# Substitutions in a nanobody against a Macrostomum lignano phosphatase

The surface this nanobody covers on the protein-serine/threonine phosphatase from Macrostomum lignano has three parts: an exposed strand, the acidic loop leading into it, and a neighbouring helical face rich in hydrophobic side chains. All structures here are predicted, and each outcome comes from computed assessment of their interfaces rather than from measurement.

Target sequence: MIQHKVGRQNDRVVFAESLSRGLQIVVDMPCNKVLDRLYVGSIETLTPYYLTLYNIRQIVSVSDCGEGYEELVHTTMHNPATGEDLPLLQYYVGDLTKSQISMHFDSCALFTHHGRVHDKNVLVHCNQGVSRSPAIVTAYLMCLADDMELVEILQALKVMRSKININTAFISQLLDFKTKWARKVWSNIKYELGDWWKVGLDRSRLERYSKRFVERGLQLQEMPEIQRCQNQDE

Starting nanobody: QVQLQESGGGLVQAGGSLRLSCAASGSISIFYAPGWYRQAPGKEREFVAAISWREGTGYADSVKGRFTISRDNAKNTVYLQMNSLKPEDTAVYYCAVQSILIPNARYWGQGTQVTVSS

Numbering runs sequentially along each chain, without an antibody scheme. Initially, the binder's CDR3 lies along target strand residues His74 to Thr76 and reaches helical Leu110, Phe111 and His114. CDR1 meets target Leu72 and Glu192, CDR2 reaches target Trp181, and the framework rests against target Tyr69. Each design is built on and compared with the reference, the best so far.

## S99D and P103G

This CDR3 pair ranks worse than the starting nanobody and is dropped. In the reference, binder Ser99 hydrogen-bonds through its backbone to target His74, while binder Pro103 lies against target His74, Thr75 and Thr76. The variant cannot be placed reliably. Glycine may loosen the loop, or the added charge may be unwelcome; this design cannot separate the two.

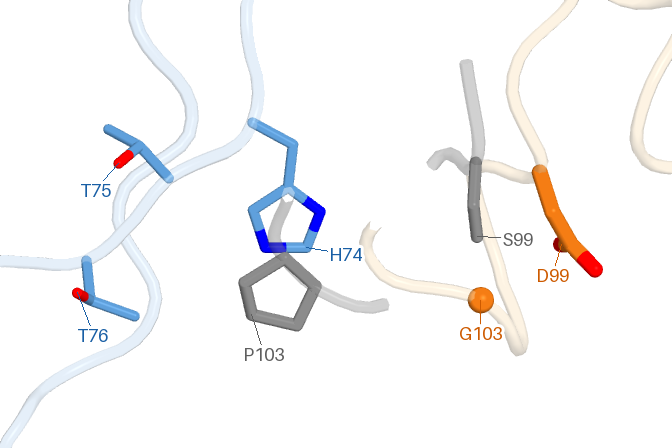
S99D and P103G, overlaid on the reference pose, with old side chains gray, new ones orange, and target His74, Thr75 and Thr76 blue. These views use one predicted model apiece and draw its polar contacts as dashes; a bond that most other predictions lack is treated as absent in the text.

## N104G

N104G ranks far worse. Binder Asn104, in CDR3, pairs backbone to backbone with target His74 and hydrogen-bonds to target Thr75. With glycine, the model finds no dependable arrangement. Glycine could still make the backbone bond, so the likely costs are the missing side chain and added flexibility.

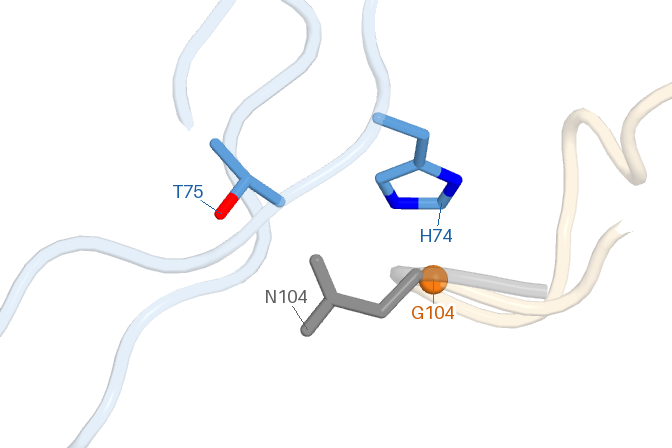
N104G beside target His74 and Thr75.

## G58N

With G58N in CDR2, the design ranks far better and becomes the reference. Binder Gly58 only grazes target Met103, whereas asparagine sits against both Met103 and Glu71 and hydrogen-bonds to the glutamate. Elsewhere, binder Tyr37 gains packing and a hydrogen bond with target Glu70, and binder Ile30 reaches target Leu110. The amide seems to fill a gap while offering a donor to the acidic loop.

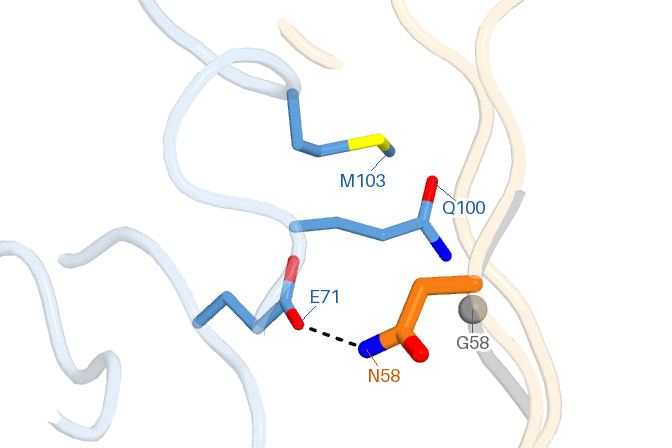
G58N with target Glu71, Gln100 and Met103.

## I100T

Threonine at this CDR3 position ranks worse, so isoleucine stays. Binder Ile100 nestles against target Ser107, Leu110 and Phe111. Threonine keeps the backbone bond to target His74 but no longer reaches Phe111, and binder Ile30 loses target Leu110. A hydrogen bond gained between binder Arg54 and the target Met103 backbone does not compensate. This patch probably prefers the larger, nonpolar side chain.

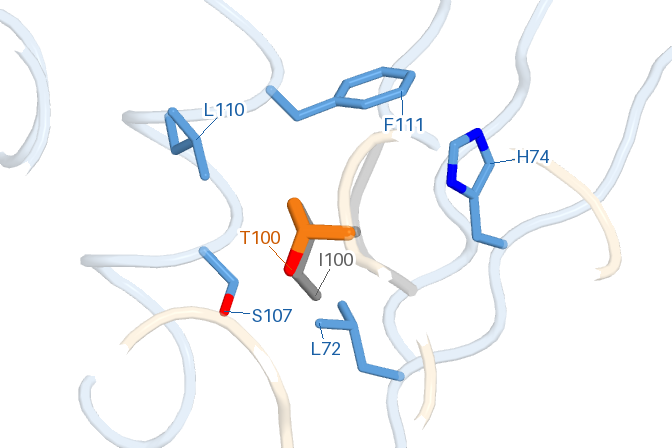
I100T among target His74, Ser107, Leu110 and Phe111.

## R106K

R106K ranks about the same and is not kept. Either residue at this CDR3 position forms a salt bridge with target Glu70, suggesting that the two cations are interchangeable here. Binder Arg54 loses packing with target Asp106, and binder Gln98 with target Val73, at little apparent cost.

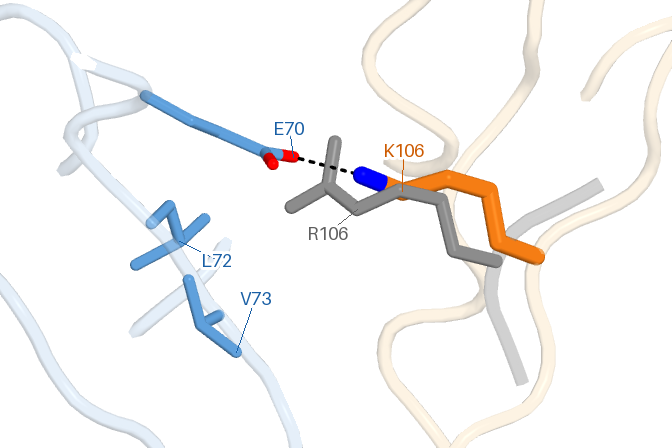
R106K near target Glu70, Leu72 and Val73.

## P103W and N104Q

Together these rank far worse, and the reference stands. Binder Pro103 and Asn104 normally fit closely along target His74 to Thr76, but the variant has no trustworthy placement. Tryptophan trades a compact, rigid ring for bulk, and glutamine moves the amide farther out. Either could disturb the pairing with the strand.

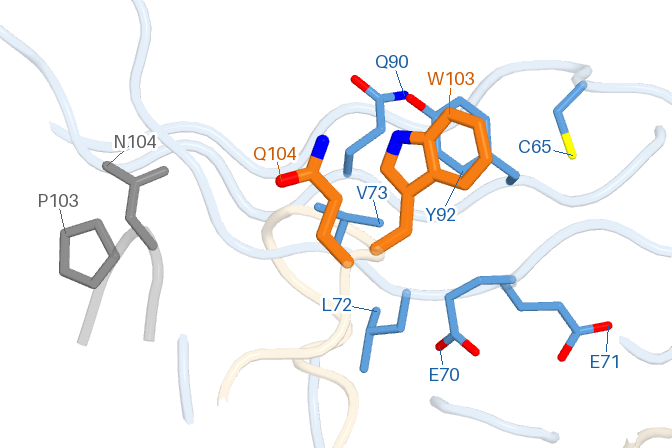
P103W and N104Q, overlaid on the reference pose, near target Glu70 to Val73, Gln90 and Tyr92.

## I51Y

The CDR2 substitution I51Y ranks far worse and is discarded. Binder Ile51 only brushes target Met103, and tyrosine makes no consistent target contact. Binder Tyr37 loses its hold on target Glu70, while binder Trp53 gains target Asp106 and loses Lys184. Direct contacts explain little here. This position usually faces the nanobody core, where a larger ring might displace CDR2.

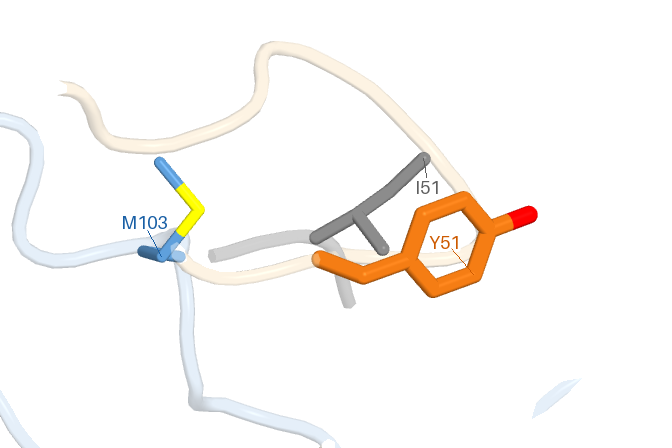
I51Y with target Met103.

## Q98L

Q98L, early in CDR3, ranks better and is carried forward. Binder Gln98 touches target Val73 and His74 and hydrogen-bonds to the His74 backbone. Leucine gives up that bond but extends the packing to target Leu72. Nonpolar contact with this stretch of strand appears to be worth more than the polar interaction.

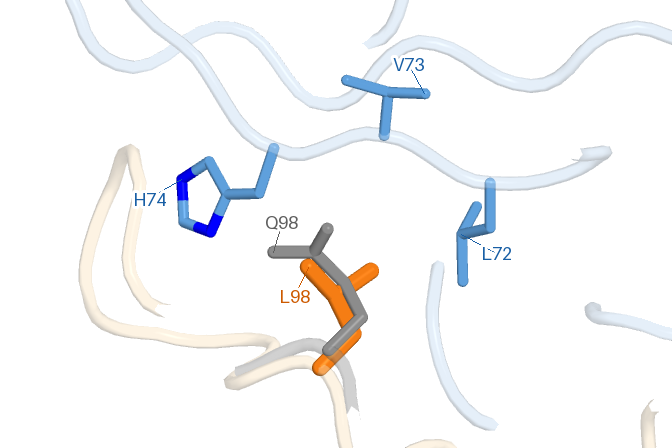
Q98L alongside target Leu72, Val73 and His74.

## A50W and I100G

This combination ranks far worse and is set aside. Binder Ala50, in CDR2, scarcely meets target Met103, while binder Ile100 links target His74 to the helical patch around Leu110. No reliable complex emerges for the variant. Losing the isoleucine side chain is a plausible cause, given I100T, but crowding by tryptophan could contribute.

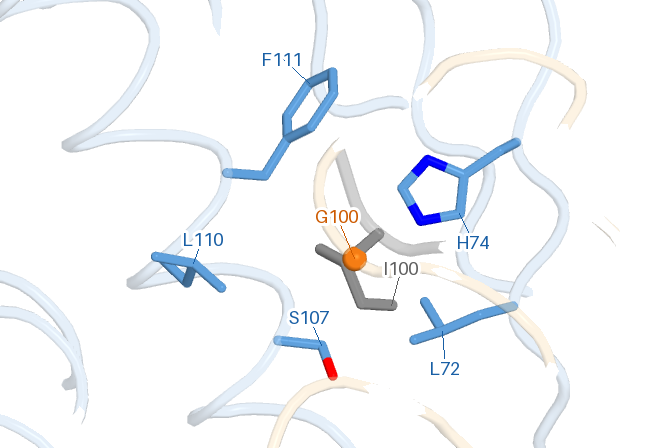
I100G with target His74, Ser107, Leu110 and Phe111.

## A33V and R54T

The design with A33V and R54T ranks better, and both enter the reference. In CDR1, binder Ala33 hardly reaches target Leu72, whereas valine rests against target His104. In CDR2, binder Arg54 stretches across target Ser102, Asp106, Phe177 and Trp181. Threonine relinquishes Ser102 and Phe177, keeps Trp181 and the backbone bond to Asp106, and adds a side-chain hydrogen bond to that aspartate. Binder Asn58 meanwhile loses its bond to target Glu71. The gain could come from valine's packing, threonine's hydroxyl, or both.

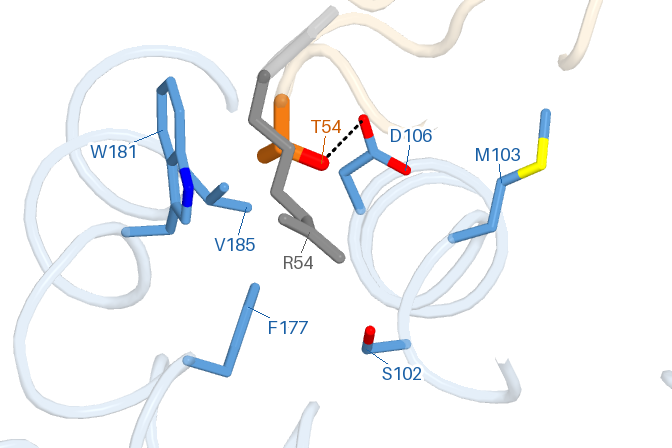
R54T among target Ser102, Asp106, Phe177 and Trp181.

## I30L

I30L leaves the ranking essentially unchanged, so CDR1 keeps isoleucine. Binder Ile30 contacts target Leu110 and Asn188, and leucine adds target Asp106 and Ile189. However, binder Asp61 now lies near target Glu67. Repulsion between those acids may offset the packing, or the extra contacts may simply matter little.

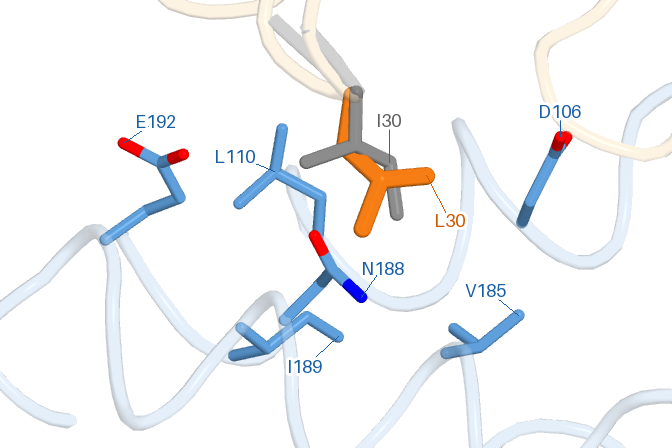
I30L with target Asp106, Leu110, Asn188 and Ile189.

## L101W and P103H

These CDR3 substitutions rank far worse, and neither is retained. Binder Leu101 touches target Leu110 and His114, but tryptophan keeps only His114. Histidine in place of binder Pro103 still lies along target His74 to Thr76 but loses Pro87. Both larger residues seem to fit less well, and proline's restraint is gone, though their shares of the loss are unknown.

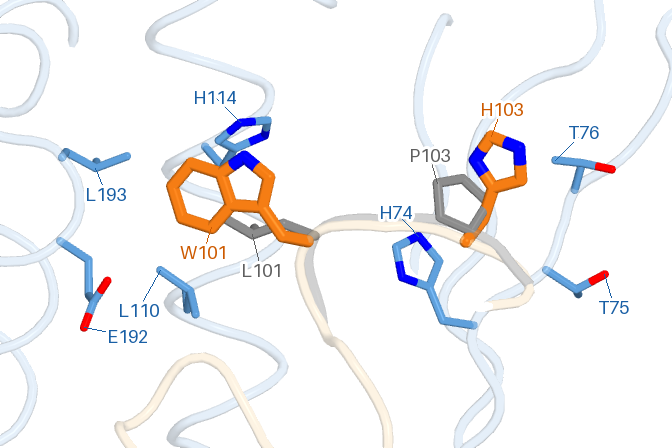
L101W and P103H near target His74 to Thr76, Leu110 and His114.

## A50L and T57Q

This CDR2 pair ranks about level with the reference and is not adopted. Binder Leu50 reaches target Glu71, where alanine only skimmed target Met103. Binder Gln57, like threonine, stays at the fringe of target Gln100 and Met103. Binder Asn58 regains its bond to target Glu71 but loses Met103, which looks like an even trade.

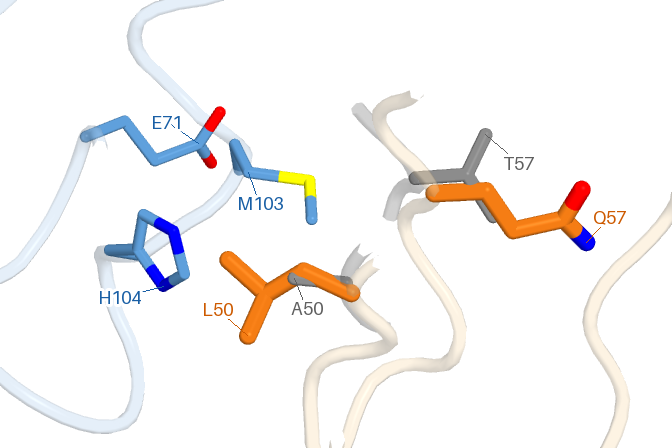
A50L and T57Q with target Glu71, Met103 and His104.

## S99D

Alone, S99D ranks about the same, and serine remains. The bond from binder position 99 to target His74 uses the backbone, so aspartate preserves it, although binder Phe47 loses contact with target Tyr69. This points to P103G as the likelier problem in the earlier pair, with the caveat that the reference has since changed.

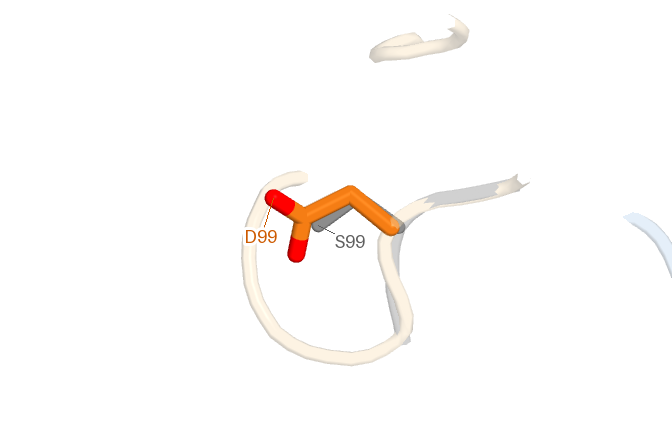
S99D, with no target residue near enough to be drawn.

## N58R and I102H

The ranking holds roughly steady with N58R and I102H, and the reference is unchanged. Binder Arg58 keeps asparagine's packing against target Glu71 and Met103 but lacks its hydrogen bond to the target Tyr69 backbone. In CDR3, binder His102 loses the backbone bond that Ile102 makes to target His74, and binder Pro103 slips off target Pro87. Filling the space at position 58 may matter more than any particular hydrogen bond.

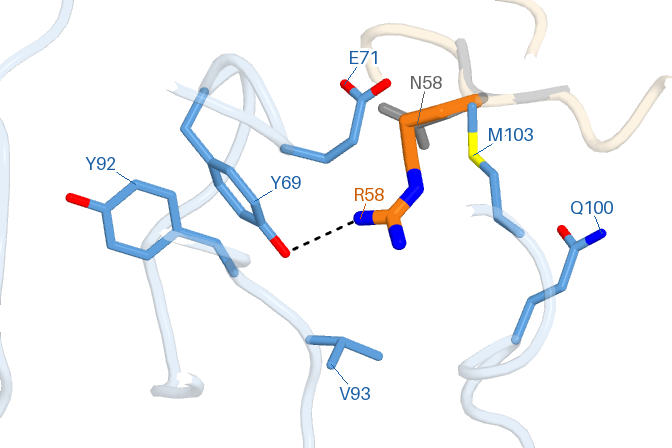
N58R among target Tyr69, Glu71, Gln100 and Met103.

## The final design: A33V, R54T, G58N and Q98L

The best design carries these four substitutions, ranks far better than the start, and has a confidently predicted interface.

Final nanobody: QVQLQESGGGLVQAGGSLRLSCAASGSISIFYVPGWYRQAPGKEREFVAAISWTEGTNYADSVKGRFTISRDNAKNTVYLQMNSLKPEDTAVYYCAVLSILIPNARYWGQGTQVTVSS

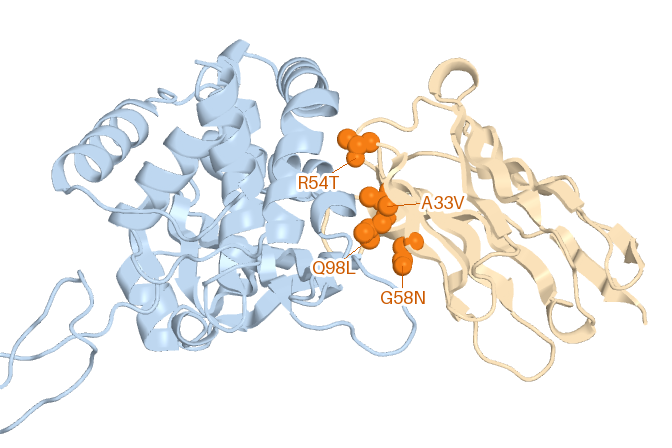
The whole final complex, with the target pale blue, the binder pale orange, and the side chains of A33V, R54T, G58N and Q98L as orange spheres.

## What this target wants from a binder

The predictions favor a CDR3 whose backbone pairs with the target strand at His74, supported by binder Pro103 and Asn104. Around that pairing they favor aliphatic side chains: binder Leu98 against target Leu72, and binder Ile100 and Leu101 on the helical patch around target Leu110.

At the acidic loop, the models prefer a side chain at binder position 58 that spans target Glu71 and Met103, as asparagine does. Binder Tyr37 and a cation at 106 complement target Glu70. Binder Val33 and Thr54 are favored as a pair, meeting target His104 and Asp106 respectively.

Binder positions 30, 57, 99 and 102 appear to tolerate the replacements tried. The predictions argue against shrinking binder Ile100, putting tyrosine at 51, or introducing glycine or bulkier residues where 101, 103 and 104 fit against the target, although much of that last evidence comes from paired substitutions.